Design review of a minibinder against a gammaproteobacterial response regulatory domain

The surface this binder covers is made of two helices and the loop region beside them, on a response regulatory domain-containing protein from Gammaproteobacteria. It carries several arginines among aromatic, aliphatic and acidic side chains, and the 73-residue minibinder meets it with its second and third helices. All structures and binding effects described here are computed, and none has been measured.

Target sequence: MKLLIVEDGQYKSERVVEYIETTFDSFEISIACSYSTGVKFIVEERPEIVILDMSLPTFDEVNGQGGGDKRMYGGLDIARQIQRRKINSSFLFLTQHESFTENPKLGKRSDIDRMAKETYAELYLGYIYYEHNGFKWKDELKDILSSYA

Starting binder sequence: MDYKERLNAAESIMELIYAFEDSAIDLEEEGFPSAILIRFYNFAEKLVRAGADLETMKEKMIEFVEEVKKEEQ

Folding the sequences together gives this model.
Amino acid sequence: MKLLIVEDGQYKSERVVEYIETTFDSFEISIACSYSTGVKFIVEERPEIVILDMSLPTFDEVNGQGGGDKRMYGGLDIARQIQRRKINSSFLFLTQHESFTENPKLGKRSDIDRMAKETYAELYLGYIYYEHNGFKWKDELKDILSSYA
Amino acid sequence: MDYKERLNAAESIMELIYAFEDSAIDLEEEGFPSAILIRFYNFAEKLVRAGADLETMKEKMIEFVEEVKKEEQ
């Protein structure tokens, strides 16, 4: 089963990959480090599951440079592309952002989760808050991915 | 059809890239090759890395869309 992680943070992506690989043996994991590379992979490879960070550079960065503007809602933008293209990829958010200061209507995880459920229905798998030193994101991710194992 | 209006209306590079994406999606829905979005992202990335300003990017993106449309004729 193909699983794509769209994440620009190397440490976070390595931890997420390590957890999934040690917990499950059923996923073929790929990593995209930008919005545009993520969309390209989704269009070309049609992964069954996509794990989305919220804030993403538009293009891959080279030495922290050249990625273009960072999209505060890059994960939501990818979700929009999946839906518009009628691609049967399920997705979840795994992000450190609990609020977005430039959009007060989306100020909480629960508000974003409710909007995503309403907009994307069965494609949307959930919203997980990630903390480097925490383990709750591991339990939540395991609960979601167990139905695909 | 209205890609010129959409691209010219953008007030930031981020808005312009969104408008460029929407132009690619419209072309794909009209029957252009399924890889067209990838070509659009590659072109936009080239412009951003070159440090092009907003107005230069608009001009180049309009020319790019026109060139892509001619390829189907």

Each variant carries one or more swaps in the binder and is compared with the reference, the best design up to that point, which is initially the starting sequence.

The first variant puts tyrosine in place of Glu28, a second-helix residue that forms a salt bridge with target Arg85. The predicted effect is negative. No reliable binding arrangement emerges, and the missing charge pair is a likely cause.

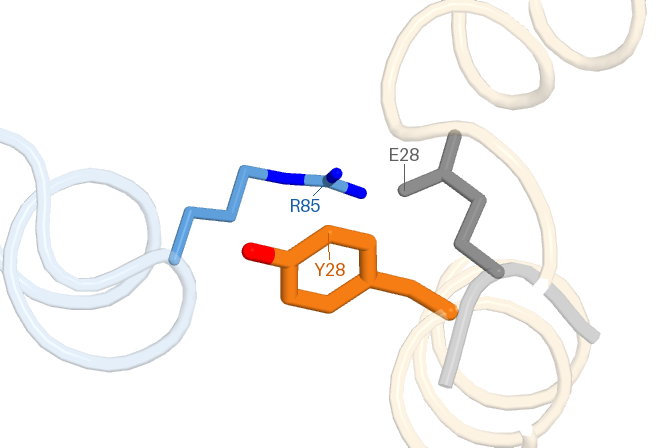
Tyrosine in place of Glu28 beside target Arg85, with the old side chain gray, the new one orange and target residues blue. Each close-up shows one of several predicted models, with close polar atoms joined by dashes; some don't hold up in repeat predictions, and the text doesn't count them.

Next come phenylalanine in place of Tyr18, arginine in place of Glu21 and lysine in place of Leu37. Tyr18 hydrogen-bonds to target Arg71 and Asp77, Glu21 engages target Tyr35 and Arg80, and Leu37 rests on target Arg85. The predicted loss is large, and the binder cannot be placed with confidence. New positive charges near target arginines are plausible culprits, though the swaps are not separated here.

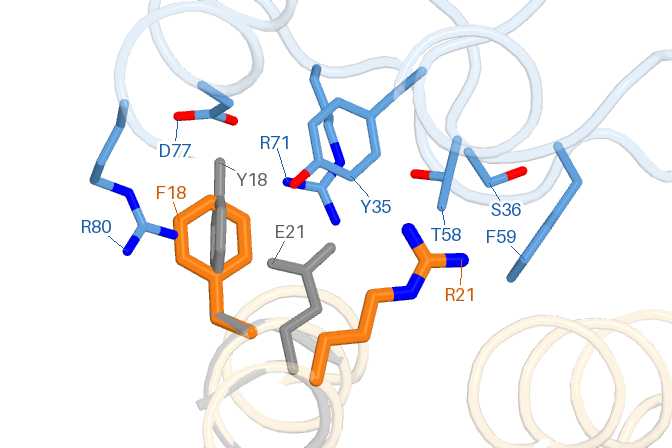
Arginine in place of Glu21 and phenylalanine in place of Tyr18, overlaid on the reference pose near target Tyr35, Arg71, Asp77 and Arg80.

On the third helix, leucine goes in place of Arg49, which hydrogen-bonds to the backbone of target Asp60 and Gly66. This variant is expected to be a weaker binder. Its position on the target is uncertain, but a purely hydrocarbon side chain probably suits this polar loop poorly.

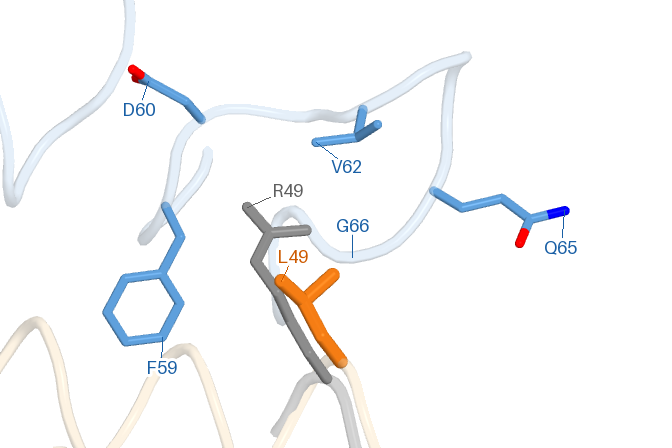
Leucine in place of Arg49, near target Asp60, Val62, Gln65 and Gly66.

Isoleucine in place of Met14 changes a second-helix residue that lies against target Asp69. The result is a predicted loss. Isoleucine only grazes target Thr58, suggesting that the shorter, branched side chain lacks methionine's reach.

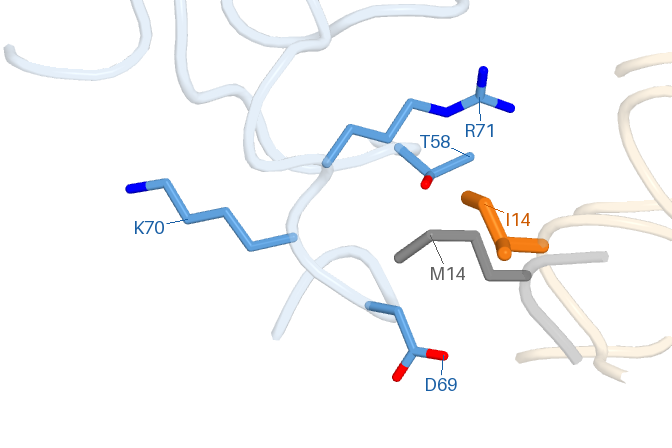
Isoleucine in place of Met14, with target Thr58, Asp69, Lys70 and Arg71.

Another variant has tryptophan in place of Glu28, the partner of target Arg85. The swap is predicted to be damaging, and it yields no dependable pose. An aromatic ring can stack on arginine, but here that apparently does not replace a salt bridge.

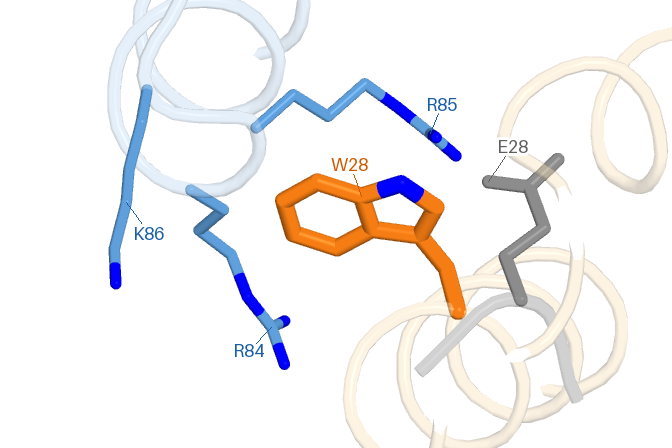
Tryptophan in place of Glu28, with target Arg84, Arg85 and Lys86.

Lysine goes in place of Glu21, which hydrogen-bonds to target Tyr35 and pairs with target Arg80 from the second helix. The predicted effect is strongly negative, with no trustworthy placement of the binder. Reversing the charge probably turns attraction to that arginine into repulsion, which also fits the earlier variant containing Arg21.

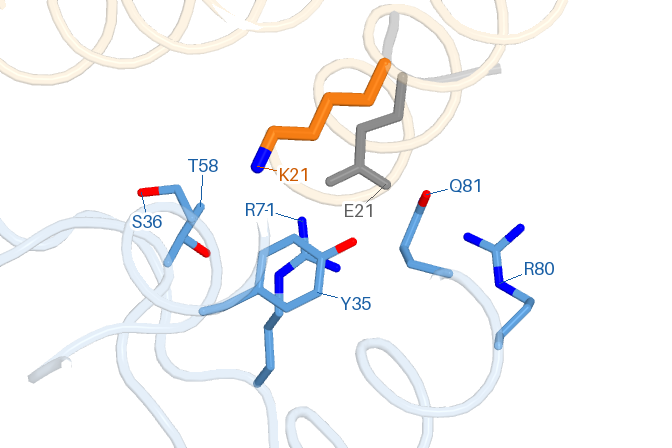
Lysine in place of Glu21, overlaid on the reference pose near target Tyr35, Arg80 and Gln81.

One variant combines leucine in place of Ile17, glutamate in place of Tyr18 and valine in place of Glu28. On the target, the first of these old residues touches Phe59, the second Arg71 and Asp77, and the third Arg85. The combination is expected to be a much weaker binder, and its contacts cannot be read reliably. Losing the acid at position 28 probably contributes, but each swap's share is unknown.

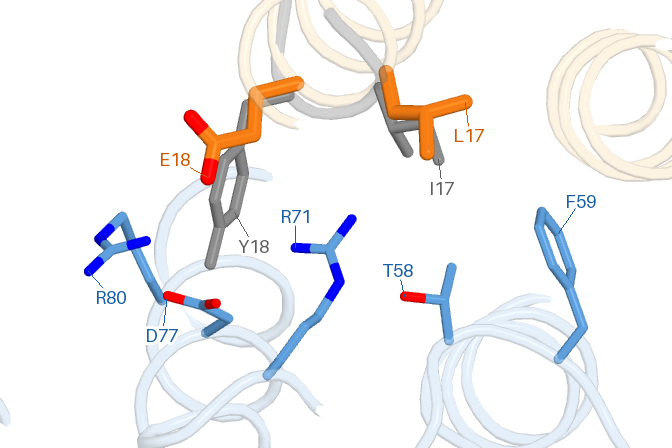
Glutamate in place of Tyr18 and leucine in place of Ile17, near target Phe59, Arg71 and Asp77.

Isoleucine in place of Glu45 alters a third-helix residue that leans on target Phe59. It is predicted to be severely damaging, and the pose is unresolved. A hydrophobic residue might seem a natural neighbor for phenylalanine, and the contacts do not explain the result.

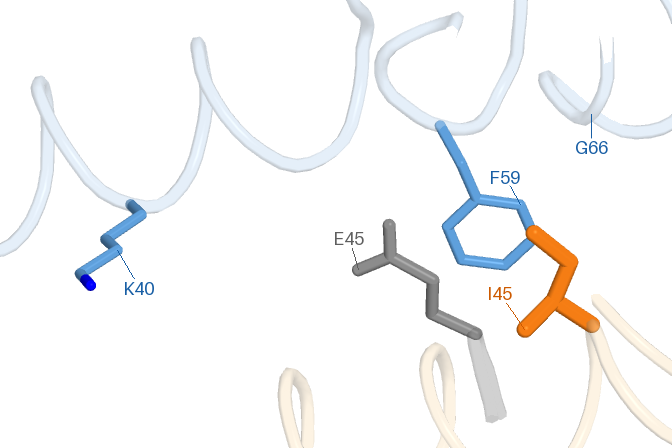
Isoleucine in place of Glu45, with target Lys40, Phe59 and Gly66.

Earlier in that helix, isoleucine goes in place of Leu37 and valine in place of Ile38. Leu37 touches target Arg85, while Ile38 touches target Lys40 and Glu44. The predicted effect is positive, and this variant becomes the reference. Ile37 keeps its predecessor's contact and adds target Val43, and Val38 retains both partners, although binder Asp22 loses its salt bridge to target Arg80. The added hydrophobic packing may account for the gain, but neither swap is tested alone.

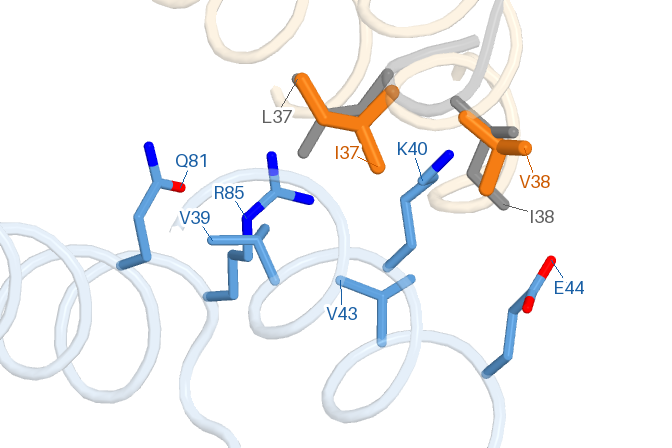
Isoleucine in place of Leu37 and valine in place of Ile38, near target Lys40, Val43, Glu44 and Arg85.

The next variant has phenylalanine in place of Glu28, leucine in place of Ile37 and tryptophan in place of Tyr41. Glu28 pairs with target Arg85, Ile37 touches target Val43 and Arg85, and Tyr41 sits against target Tyr35, Ser36, Val39 and Lys40. A large predicted loss follows, without a credible pose. Tryptophan may crowd its site, compounding the removal of the salt bridge, though the causes cannot be separated.

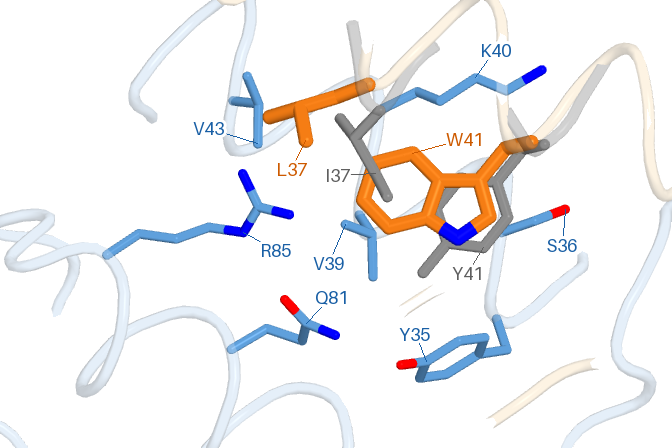
Tryptophan in place of Tyr41 and leucine in place of Ile37, overlaid on the reference pose near target Tyr35, Val39, Val43 and Arg85.

Glutamine in place of Asn42 lengthens a third-helix side chain that hydrogen-bonds to target Lys40. The variant is expected to be a weaker binder. Gln42 finds no lasting partner, and binder Ile17, Val38 and Tyr41 lose contact with target Phe59, Glu44 and Lys40, respectively. The extra methylene probably misplaces the amide and disturbs the wider fit.

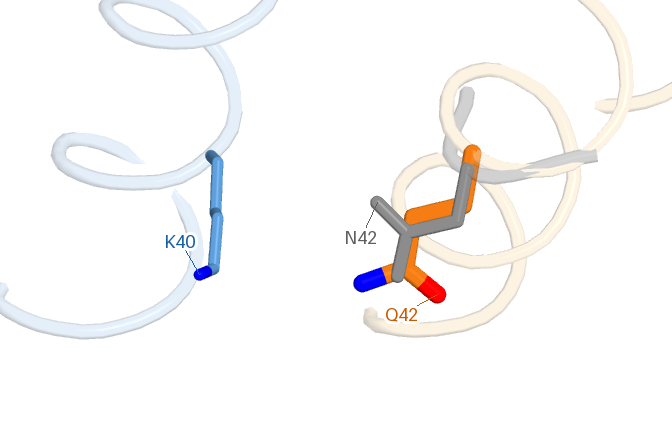
Glutamine in place of Asn42, beside target Lys40.

Tryptophan in place of Asp26, phenylalanine in place of Tyr41 and asparagine in place of Arg49 come together. Asp26 has no stable target contact, Tyr41 lies on the target helix bearing Tyr35 and Lys40, and Arg49 bonds to the target's loop backbone. The set is predicted to be tolerated, and the reference stays. Trp26 remains unengaged, Phe41 keeps tyrosine's packing partners, and Asn49 touches target Gln65. The ring at position 41 may therefore matter more than its hydroxyl.

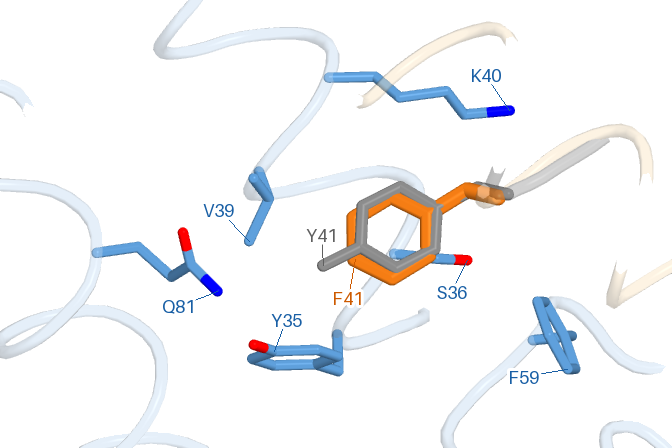
Phenylalanine in place of Tyr41, with target Tyr35, Ser36, Val39 and Lys40.

Lysine goes in place of Arg49, the hydrogen-bond donor to target Asp60 and Gly66. The predicted effect is about neutral, and the swap is not kept. Lysine still bonds to the backbone of target Asp60 and touches Gly66. Alongside leucine and asparagine, this suggests that polarity matters more here than arginine itself.

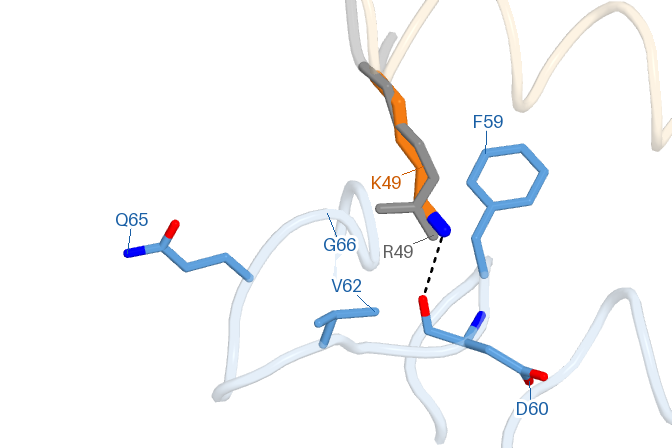
Lysine in place of Arg49, near target Asp60, Gln65 and Gly66.

Tyrosine in place of Glu29 is paired with alanine in place of Glu45. In the reference, Glu29 forms a salt bridge with target Arg84 and Glu45 touches target Phe59. The pair is predicted to be damaging. Tyr29 merely brushes the arginine, binder Ala44 and Ala45 both meet the phenylalanine, and binder Tyr41 and Asn42 let go of target Lys40. The lost polar contacts may be responsible, through either swap.

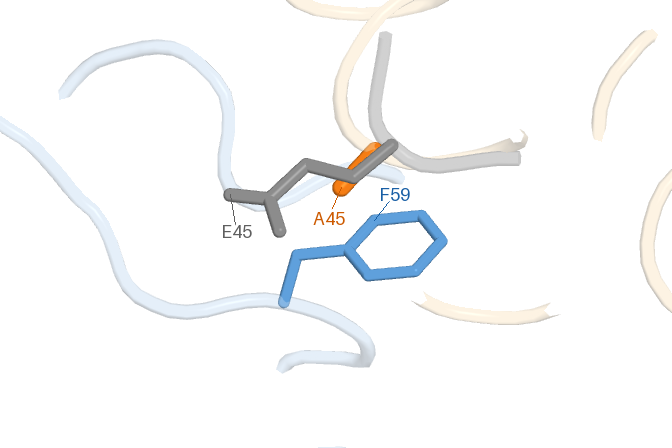
Alanine in place of Glu45, beside target Phe59.

Aspartate in place of Glu28 shortens the acid facing target Arg85. Predicted binding is essentially unchanged, so the reference keeps glutamate. The salt bridge survives, and hydrogen bonds appear from the backbone of binder Ser34 to target Arg85 and from binder Tyr41 to target Gln81. Charge seems more important than length, since every variant without an acid here fares worse.

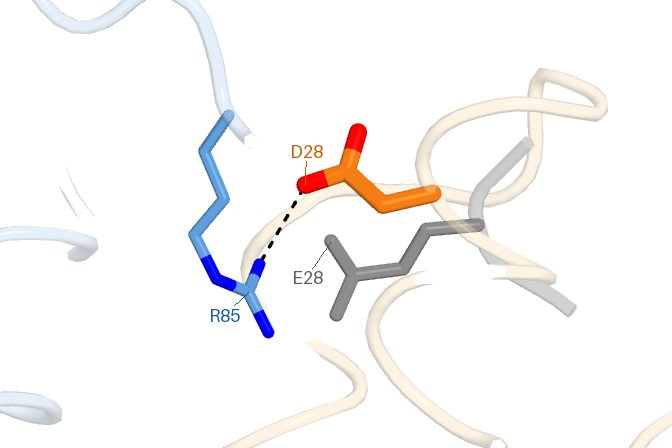
Aspartate in place of Glu28, beside target Arg85.

Histidine goes in place of Val48, a third-helix neighbor of target Phe59. The swap is predicted to be advantageous and is carried forward. His48 keeps that contact and hydrogen-bonds to the backbone of target Gly66, while binder Ala44 also reaches target Phe59. A ring that both packs and bonds plausibly suits this loop, outweighing the loss of Glu21's hydrogen bond to target Gln81 and Arg49's packing against target Gly66.

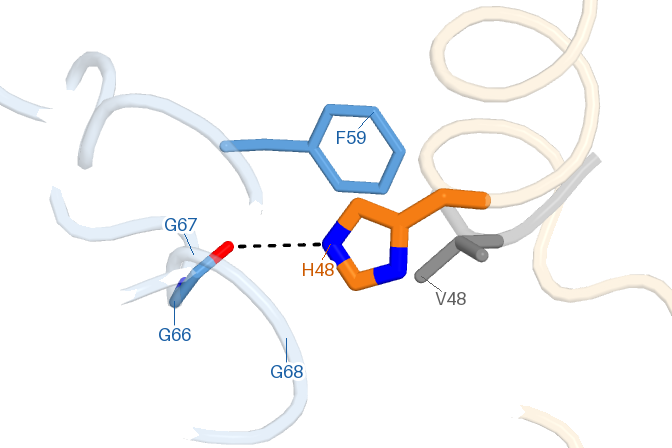
Histidine in place of Val48, with target Phe59, Gly66, Gly67 and Gly68.

On the second helix, phenylalanine goes in place of Ile25, which rests on target Arg84. This brings a predicted gain and a new reference. Phe25 spans target Arg84 and Arg85, and binder Asp22 recovers its salt bridge to target Arg80. The broad ring probably covers the long arginine side chains better than isoleucine does.

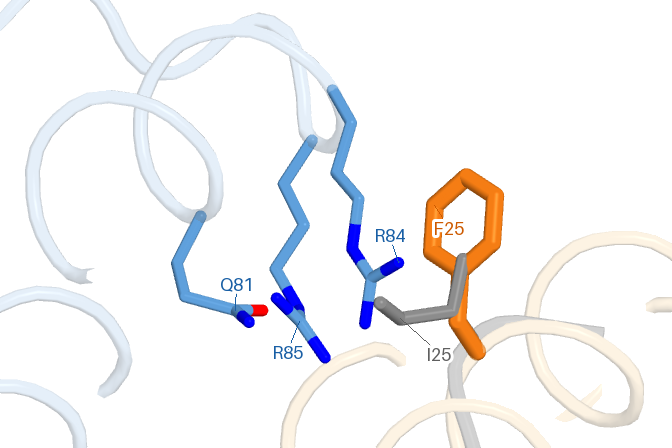
Phenylalanine in place of Ile25, with target Gln81, Arg84 and Arg85.

Another variant has asparagine in place of Ser12, phenylalanine in place of Ile17 and aspartate in place of Tyr18. Ser12 sits in a loop without a persistent target contact, Ile17 touches target Thr58 and Phe59, and Tyr18 engages target Arg71 and Asp77. It is expected to be a stronger binder and becomes the reference. Asn12 stays unengaged, Phe17 adds target Tyr35, and Asp18 forms a salt bridge with target Arg71, which binder Met14 now also touches. Binder Ile37 and Tyr41 release target Arg85 and Tyr35, respectively. The aromatic packing and new charge pair are likely contributors, although neither is isolated.

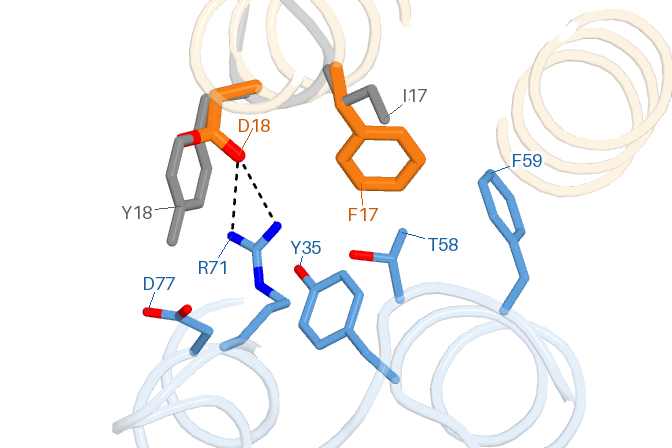
Phenylalanine in place of Ile17 and aspartate in place of Tyr18, near target Tyr35, Phe59, Arg71 and Asp77.

Alanine in place of Ser34 changes a third-helix residue in only glancing contact with target Val43 and Arg46. The swap is predicted to be tolerated but is not adopted. Alanine's contact is just as faint, so the position probably contributes little with either side chain.

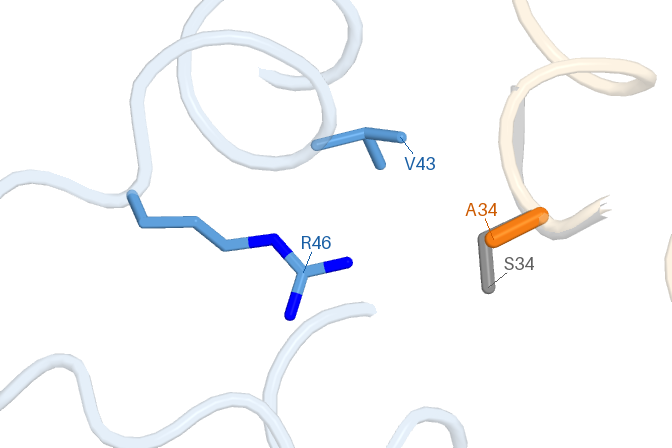
Alanine in place of Ser34, with target Val43 and Arg46.

The best design overall differs from the start by Asn12, Phe17, Asp18, Phe25, Ile37, Val38 and His48. It is expected to be a much stronger binder than the starting design, and its interface is modelled with confidence.

Final binder sequence: MDYKERLNAAENIMELFDAFEDSAFDLEEEGFPSAIIVRFYNFAEKLHRAGADLETMKEKMIEFVEEVKKEEQ

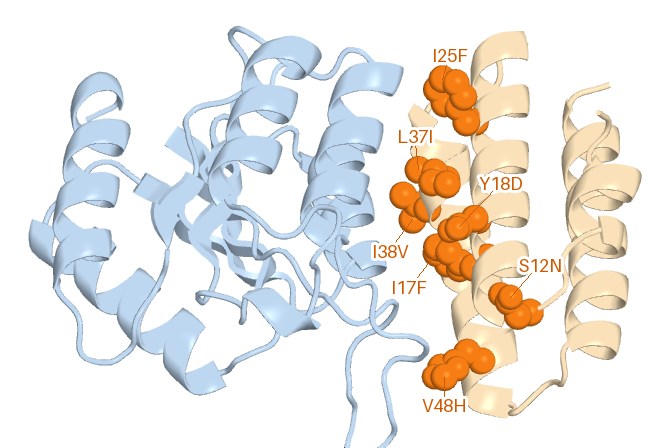
The whole final complex, with the target pale blue, the binder pale orange and side chains that differ from the start as orange spheres.

On the binder's second helix, the predictions favor acids facing the target's arginines: Asp18 for target Arg71, Glu21 for target Arg80, Asp22 for target Arg80 and Arg84, and either acid at position 28 for target Arg85. Between them, the favored design lays Phe17 against target Tyr35, Thr58 and Phe59, and Phe25 across target Arg84 and Arg85, with methionine's reach at position 14.

On the third helix, they favor branched aliphatic residues at positions 37 and 38, tyrosine or possibly phenylalanine at 41, and asparagine at 42 for target Lys40. The target's loop is best met by binder Glu45, His48 and a polar residue at 49. The changes to avoid in the binder, by these predictions, are a positive charge at 21, loss of the acid at 28, isoleucine at 14 or 45, glutamine at 42 and leucine at 49. Tryptophan at 41 and removal of Glu29 are also suspect, though each appears only alongside other swaps.